Mutating a nanobody against an ATP-cone domain-containing protein

The surface covered by the nanobody was mostly helical, mixing charged side chains with small nonpolar ones beside a short stretch of loop. It belonged to an ATP-cone domain-containing protein from Candidatus Jorgensenbacteria, and the sequence used may represent just one domain. Every structure and binding outcome here came from computation, and nothing was measured.

Target sequence: MAHLVIKRDGTQEPFDVGKIRHAIEAAAMEAKLSGERVAELVRDVSAVALECAGGRDEISTTELRDAILKELDVVEPFAAEAWRQHDRARRSWV

Starting nanobody sequence: DVQLQASGGGSVQAGGSLRLSCVASQNISSFIFMGWYRQVPGSQRERVALILRSGTLYAGSVEGRFTISRDNAKNSIYLQMNNLKPEDSAVYYCRAYDGNDYWGQGTQVTVSS

This is the structural model for those sequences.
């Protein structure tokens, strides 16, 4: 499991699954999904993100975001689009 | 009640190949991911390869040598292991995740120099 996240400016912070879950939740809510669907996406996509971070000491925020978006594009494209809209507005959840 | 049956392990010389199979008792298209993990005595299980709805992932130590694949019609995943090294020796486990974790019994791979 990665212990550190490498941010875009090169600084490091501890890996925090809570931030990942919050970001997925926010994207799913912005896409106006039902509460049940939001909970499913948070559980399932965060599990994918955790596995992507596994087996390594560190992972970049870019790499982590790309893995999450790849999975969302397949399972819930509206949430992926909501996330990308936040990126274009220079507001990053991760 | 998901059951996973892993097979295909064995003994080979370094540089050899093996193909692992994992058969699930139900339709595998419903899983969030499936994959292969390995464990040597005294160590934690480590991820070897994962197959997601969005693609595949490999441990750095096996990338380029191992290939995970899926056959939905046979409810199976596979791990093609080429150019095997002694450090690949381990018990290999199949995993499936659908919100709950399911693990197979494991299959031993032994690579001799």
């Amino acid at each position: 499991m990665a212990h550190l996240v490498i941010k875009r400016d090169g600084t490091q912070e501890p890996f925090d699954v809570g931030k990942i879950r919050h970001a997925i939740e926010a994207a799913a809510m912005e896409a106006k999904l039902s509460g049940e669907r939001v909970a499913e996406l948070v559980r399932d996509v965060s599990a994918v993100a955790l596995e992507c971070a596994g087996g390594r000491d560190e992972i970049s925020t870019t790499e982590l975001r790309d893995a999450i978006l790849k999975e969302l594009d397949v399972v819930e494209p509206f949430a992926a689009e909501a996330w990308r809209q936040h990126d274009r507005a220079r507001r990053s959840w991760v | 009640d998901v059951q996973l049956q892993a097979s295909g392990g064995g003994s080979v010389q370094a540089g050899g190949s093996l193909r692992l199979s994992c058969v699930a008792s139900q339709n595998i298209s419903s899983f969030i991911f499936m994959g292969w993990y390995r464990q040597v005595p005294g160590s934690q299980r480590e991820r070897v390869a994962l197959i997601l709805r969005s693609g595949t992932l490999y441990a750095g130590s096996v990338e380029g040598r191992f290939t995970i694949s899926r056959d939905n019609a046979k409810n199976s995943i596979y791990l093609q292991m080429n150019n095997l090294k002694p450090e690949d020796s381990a018990v290999y486990y199949c995993r499936a995740y659908d919100g709950n974790d399911y693990w197979g019994q494991g299959t031993q791979v032994t690579v001799s120099s």

Residues were numbered sequentially along each chain, without an antibody numbering scheme. In the starting model, the binder's CDR1 loop laid Ile32 against target Asp44 and Phe33 against Ala47 and Glu51. In CDR2, Leu50, Leu52 and Leu57 met target Glu51, Val48 and Cys52, respectively, while Ser54 reached Lys70 and Glu71. In CDR3, Arg95 formed a salt bridge with target Glu51 and Tyr97 rested on Ala47. Framework residues Tyr37 and Arg47 added hydrogen bonds. At each step, a script mutated the parent sequence, meaning the best design up to that point.

Step 1. The predicted effect of p.Leu57Ser with p.Arg95Phe on binding was strongly negative. In the parent, binder Leu57 had leaned on target Cys52 and Arg95 had paired with Glu51, but the variant could not be placed reliably. A nonpolar contact and a charge pair were given up together, so neither mutation could be blamed alone.

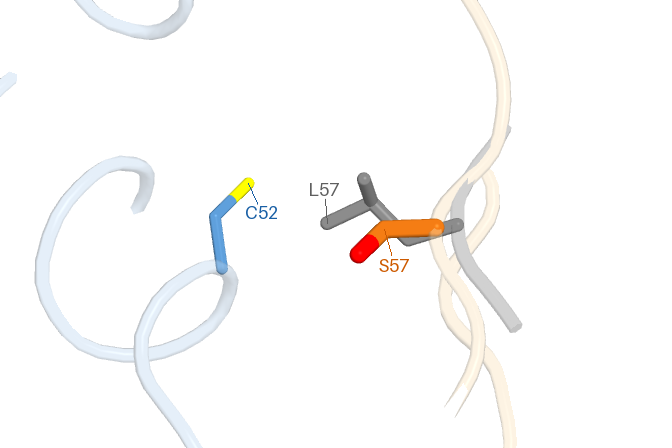
The p.Leu57Ser mutation near target Cys52, with the old side chain in gray, the new one in orange and target residues in blue. In every panel, a dashed line is a polar contact in that particular model; the text follows the consensus of the predictions, so the two can differ.

Step 2. Against the parent sequence, the p.Arg95Gly variant was predicted to bind more weakly. Glycine has no side chain to replace the salt bridge to target Glu51, and it made no lasting contact. Binder Phe33 gained target Val48 and Arg47 bonded to the backbone of Cys52, but these gains apparently could not repay the lost charge pair.

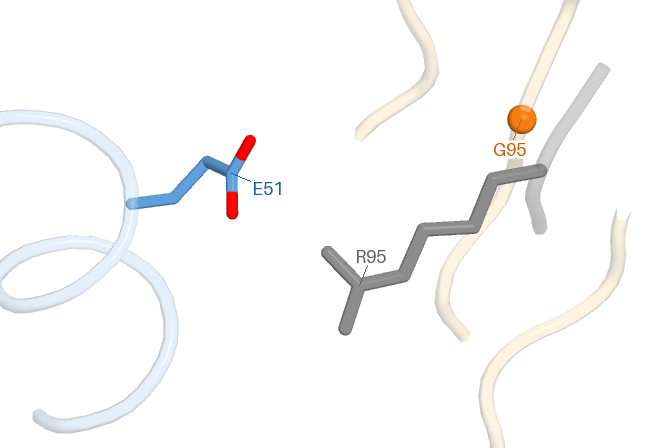
The p.Arg95Gly mutation with target Glu51.

Step 3. Modelled binding after p.Phe33Thr was worse than that of the parent sequence. The binder's aromatic ring had covered target Ala47 and Glu51, whereas threonine, probably too short, held no consistent contact. Binder Tyr37 also lost its hydrogen bond to Glu51, although Arg47 formed a salt bridge there.

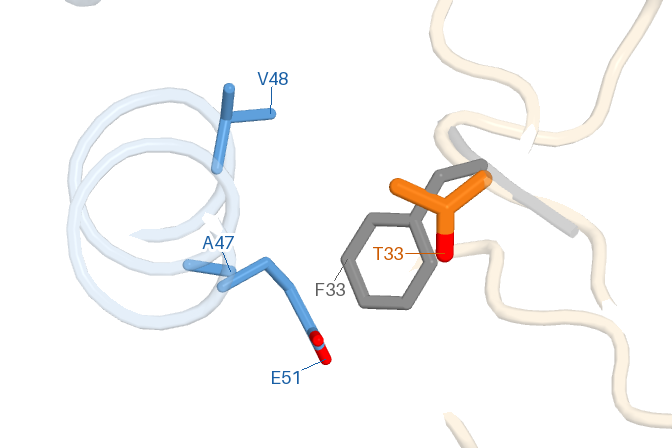
The p.Phe33Thr mutation with target Ala47, Val48 and Glu51.

Step 4. The binder with p.Leu52Ile and p.Arg53His underperformed the parent sequence in the prediction. Its pose shifted, and binder residue 52 moved from target Val48 to Glu51. Arg53 had only brushed target Glu71, Val74 and Val75, while His53 lay against Glu51 and hydrogen-bonded to it. Binder Ser54 no longer rested on Glu71, suggesting that the new bonds came at the expense of the original fit.

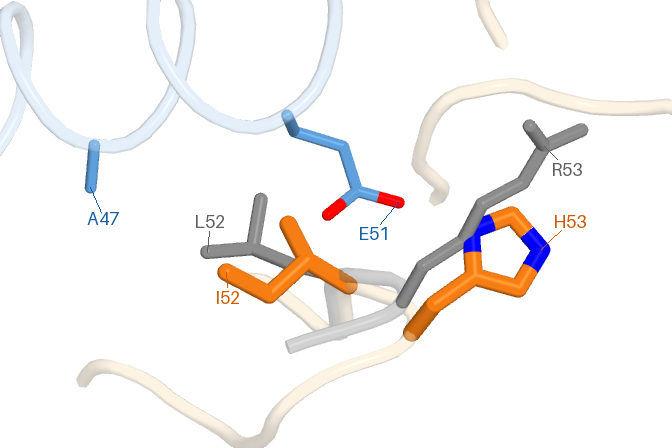
The p.Arg53His and p.Leu52Ile mutations with target Ala47 and Glu51, the old binder overlaid on the new pose.

Step 5. Computed binding by the p.Leu57Phe variant trailed far behind that of the parent sequence. Phenylalanine touched target Cys52 just as leucine had, and binder Arg47 gained a hydrogen bond to that residue's backbone. The contacts did not explain so large a drop, though a rigid ring may have fitted this spot poorly.

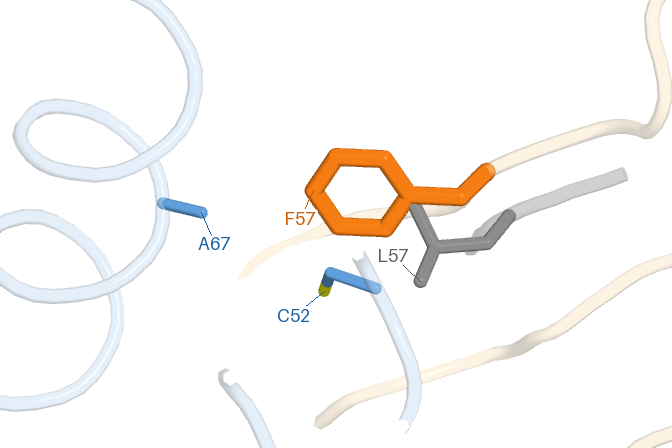
The p.Leu57Phe mutation with target Cys52 and Ala67.

Step 6. When p.Ser54Tyr and p.Leu57Val were introduced, the predicted verdict was impairment. Binder Ser54 had touched target Lys70 and hydrogen-bonded to Glu71, while tyrosine lay on Val74 instead. The shorter Val57 scarcely reached target Cys52, and binder Leu52 lost Val48. Gains elsewhere, including a salt bridge from binder Arg53 to Glu71, apparently fell short of these losses.

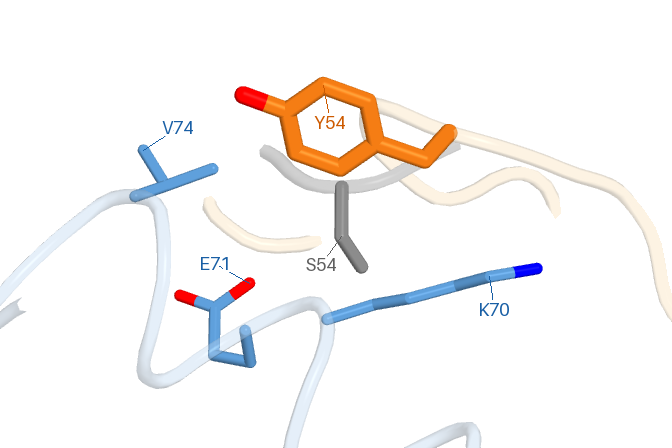
The p.Ser54Tyr mutation with target Lys70, Glu71 and Val74.

Step 7. The predicted effect of p.Leu52Ile with p.Ser54Met was positive, and this variant became the parent sequence. Binder Met54 gave up serine's hydrogen bonds to target Glu71 and stretched across Asp66, Ala67 and Lys70, where its flexible, nonpolar chain could plausibly cover the carbon-rich parts of those side chains. Binder Arg53 now formed a salt bridge with Glu71, and Arg47 with Glu51. Meanwhile, Ile52 only grazed target Val48 and Cys52, and Leu57 left Cys52 and lay against Glu51. Methionine looked the likelier contributor, but neither mutation was tested alone.

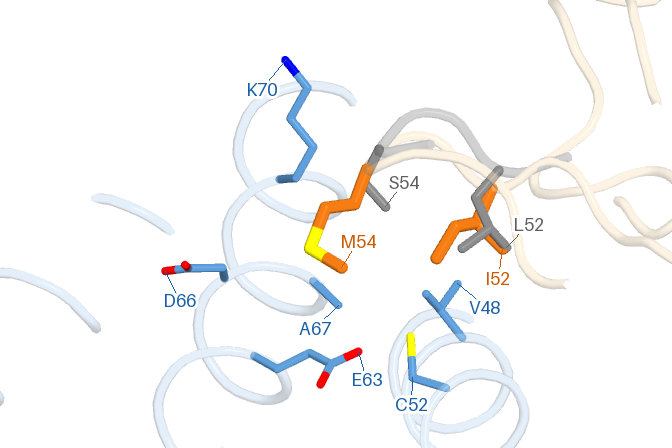
The p.Ser54Met and p.Leu52Ile mutations with target Val48, Cys52, Asp66, Ala67 and Lys70, the old binder overlaid on the new pose.

Step 8. Compared with the new parent, the variant carrying p.Phe33Val and p.Gly99Leu was expected to bind much more weakly. No dependable pose emerged. Valine removed the binder's ring from target Ala47 and Glu51, while leucine added bulk where Gly99 had just skimmed Arg43 and Asp44. Either could have disturbed the fit.

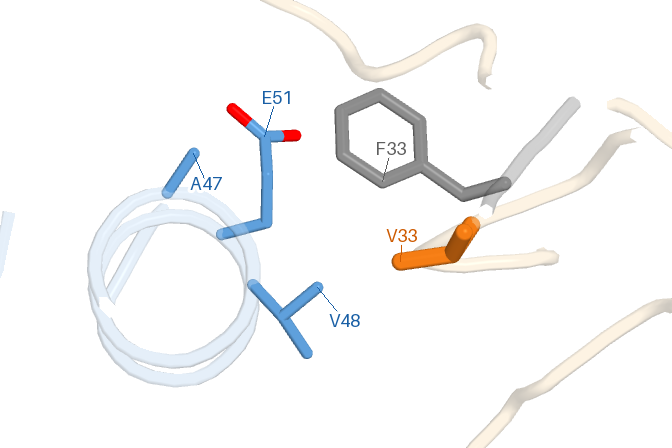
The p.Phe33Val mutation with target Ala47, Val48 and Glu51.

Step 9. Predicted binding after p.Leu57Phe and p.Gly99Tyr was far worse than that of the parent sequence. Rings replaced binder Leu57, beside target Glu51, and Gly99, near Arg43 and Asp44, and the binder's position became uncertain. Phe57 alone had fared very badly in step 5, so the result said little about Tyr99.

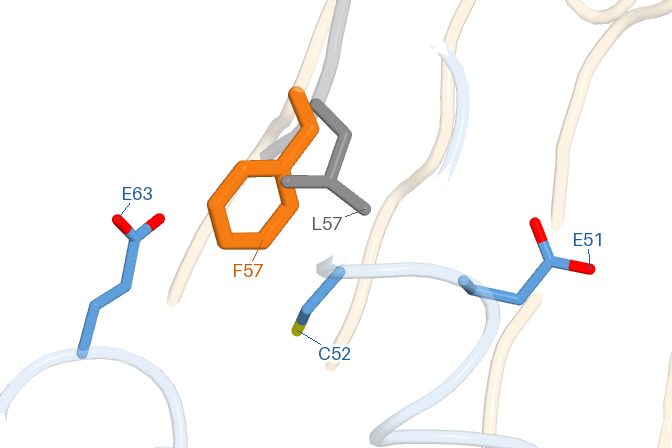
The p.Leu57Phe mutation with target Glu51, Cys52 and Glu63, the variant overlaid on the earlier pose.

Step 10. The binder with p.Arg95Phe alone was computed to underperform the parent sequence by a wide margin. Phenylalanine could not form arginine's salt bridge with target Glu51, and no trustworthy arrangement was found. Together with the glycine variant, this suggested that the position needed a positive partner for the carboxylate, which bulk could not replace.

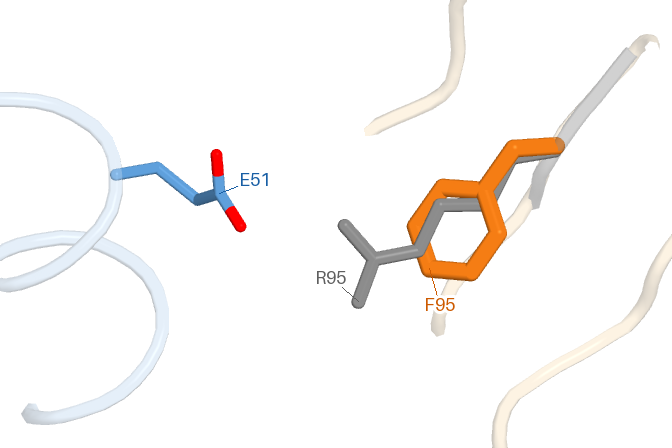
The p.Arg95Phe mutation with target Glu51, the variant overlaid on the earlier pose.

Step 11. Modelled binding by the p.Phe33Asn variant fell far short of the parent's. With a small polar amide replacing the ring over target Ala47 and Glu51, the binder had no well-defined placement. As with threonine and valine, the likely shortcoming was the loss of a broad nonpolar face against the helix.

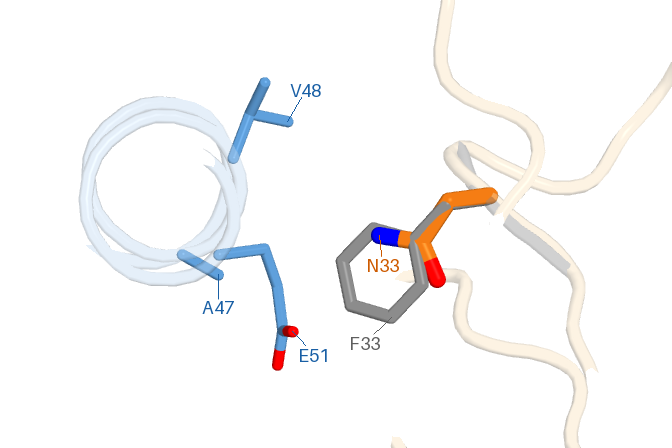
The p.Phe33Asn mutation with target Ala47, Val48 and Glu51, the variant overlaid on the earlier pose.

Step 12. With p.Ile52Ser and p.Arg95Tyr introduced, the predicted verdict was severe impairment. Binder Ile52 had lightly touched target Val48 and Cys52, and Arg95 had paired with Glu51, but the variant's pose was unresolved. Tyrosine can donate a hydrogen bond but lacks a positive charge. That loss might have sufficed, leaving serine's effect unknown.

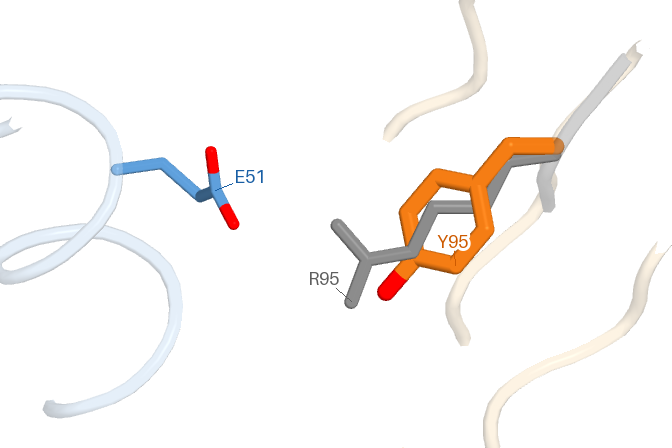
The p.Arg95Tyr mutation with target Glu51, the variant overlaid on the earlier pose.

Step 13. The computed effect of p.Ile32Phe with p.Gly99Gln was strongly negative. Binder Ile32 had rested on target Asp44, with Gly99 close to Arg43 and Asp44, and the variant yielded no credible complex. Both mutations enlarged side chains facing the same end of the site, so crowding was plausible, though their shares could not be separated.

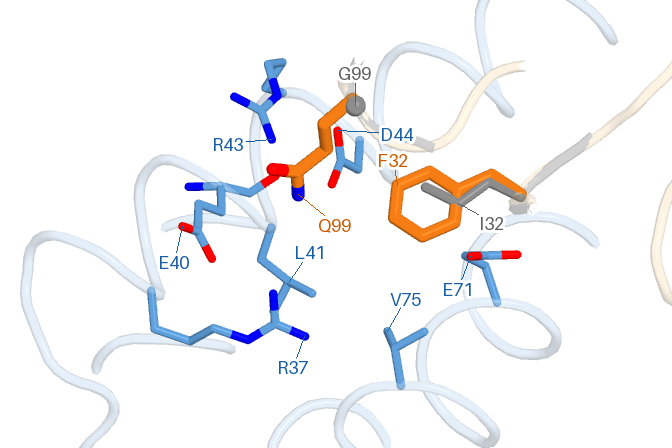
The p.Ile32Phe and p.Gly99Gln mutations with target residues including Glu40, Arg43 and Asp44, the variant overlaid on the earlier pose.

Step 14. Set against the parent sequence, the p.Ile32Trp variant was predicted to bind far more weakly. Tryptophan replaced the compact side chain lying on target Asp44, and the binder again could not be positioned with confidence. This time the mutation stood alone, supporting the inference that a large ring was unwelcome here.

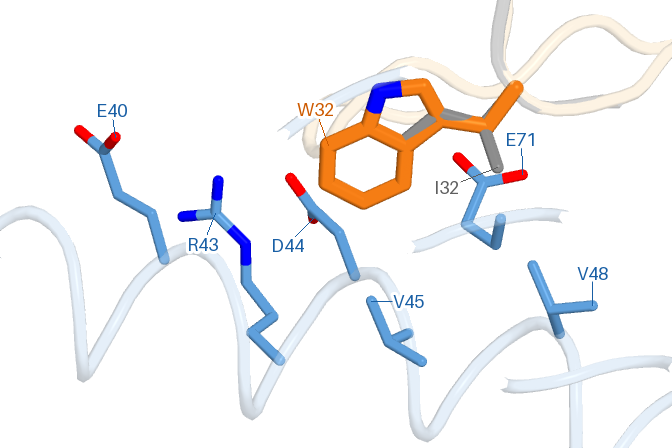
The p.Ile32Trp mutation with target residues including Arg43, Asp44 and Val48, the variant overlaid on the earlier pose.

Step 15. Expected binding after p.Leu57Ile was worse than that of the parent sequence. Binder Leu57 had lain against target Glu51, whereas isoleucine met Cys52. The isomers differ in where they branch, so shape probably mattered beyond size and hydrophobicity, consistent with the other replacements at this position.

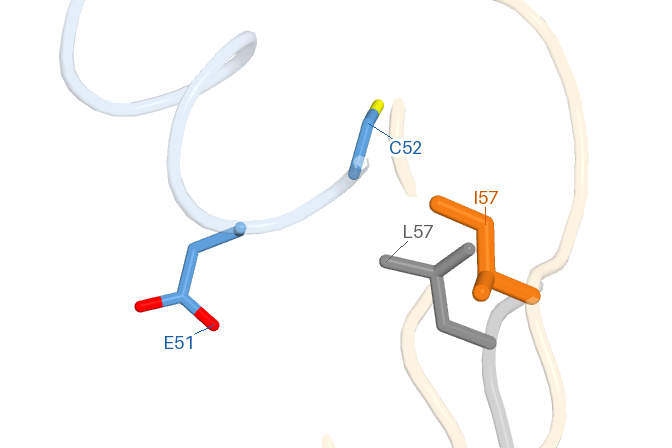
The p.Leu57Ile mutation with target Glu51 and Cys52.

Step 16. The binder with p.Leu50Ala was predicted to outbind the parent sequence and was carried forward. Alanine kept leucine's contact with target Glu51. Binder Phe33 gained target Val48, Leu57 regained Cys52, and Arg47 settled against Gly54 while losing its salt bridge to Glu51. Trimming the side chain may have let its neighbors sit closer to the target.

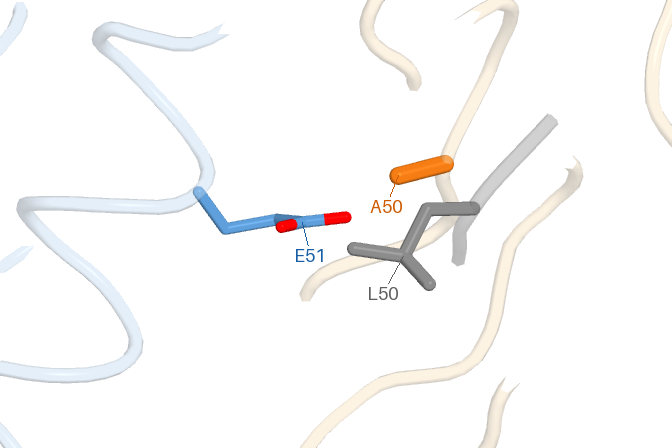
The p.Leu50Ala mutation with target Glu51.

Step 17. Computed binding by the variant with p.Ile32Leu and p.Phe33Leu trailed that of the new parent. Binder Leu32 still touched target Asp44, but Leu33 kept only Glu51, losing the ring's reach to Ala47 and Val48. Binder Arg47 traded its close fit against Gly54 for a salt bridge with Glu51. The reduced coverage at position 33 was the likelier cause, although it was not isolated.

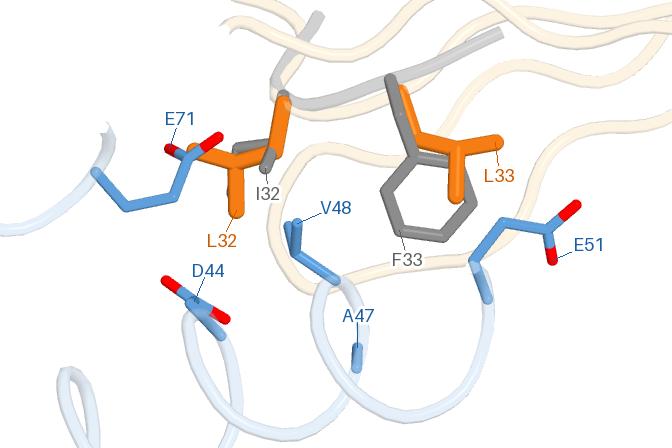
The p.Ile32Leu and p.Phe33Leu mutations with target Asp44, Ala47, Val48, Glu51 and Glu71.

The best design overall came from step 16 and carried p.Leu50Ala, p.Leu52Ile and p.Ser54Met. It was predicted to bind far better than the starting nanobody, with a confidently modelled interface.

Final nanobody sequence: DVQLQASGGGSVQAGGSLRLSCVASQNISSFIFMGWYRQVPGSQRERVAAIIRMGTLYAGSVEGRFTISRDNAKNSIYLQMNNLKPEDSAVYYCRAYDGNDYWGQGTQVTVSS

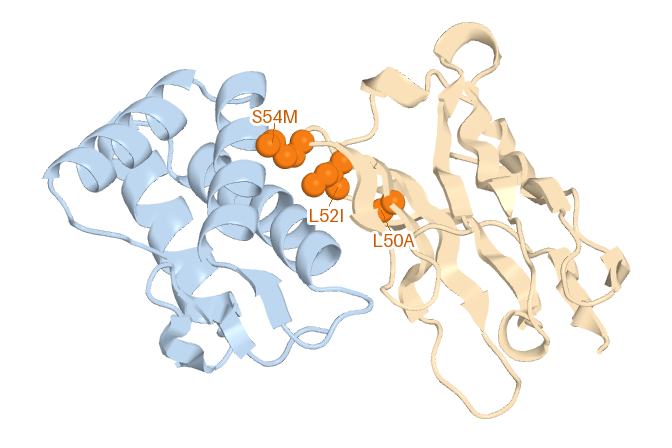
The whole final complex, with the target in pale blue, the binder in pale orange and the side chains that differ from the start as orange spheres.

The predictions favored a binder organized around target Glu51, with Arg95 supplying a salt bridge, Tyr37 a hydrogen bond and a small alanine at position 50 sitting alongside. They also favored a broad phenylalanine ring at binder position 33 over target Ala47, Val48 and Glu51, leucine at 57 against Glu51 and Cys52, and compact isoleucine at 32 on Asp44. Binder Tyr97, never varied, covered target Asp44 and Ala47.

Farther along the site, the models preferred flexible, nonpolar Met54 across target Asp66, Ala67 and Lys70, accompanied by Ile52 on Val48, with binder Arg53 pairing with Glu71. The changes they disfavored were removing the charge at binder position 95, shrinking the side chain at 33, replacing leucine at 57 and placing a large ring at 32. Enlarging Gly99 also accompanied poor predictions, but only alongside other mutations, so keeping glycine there remained a precaution.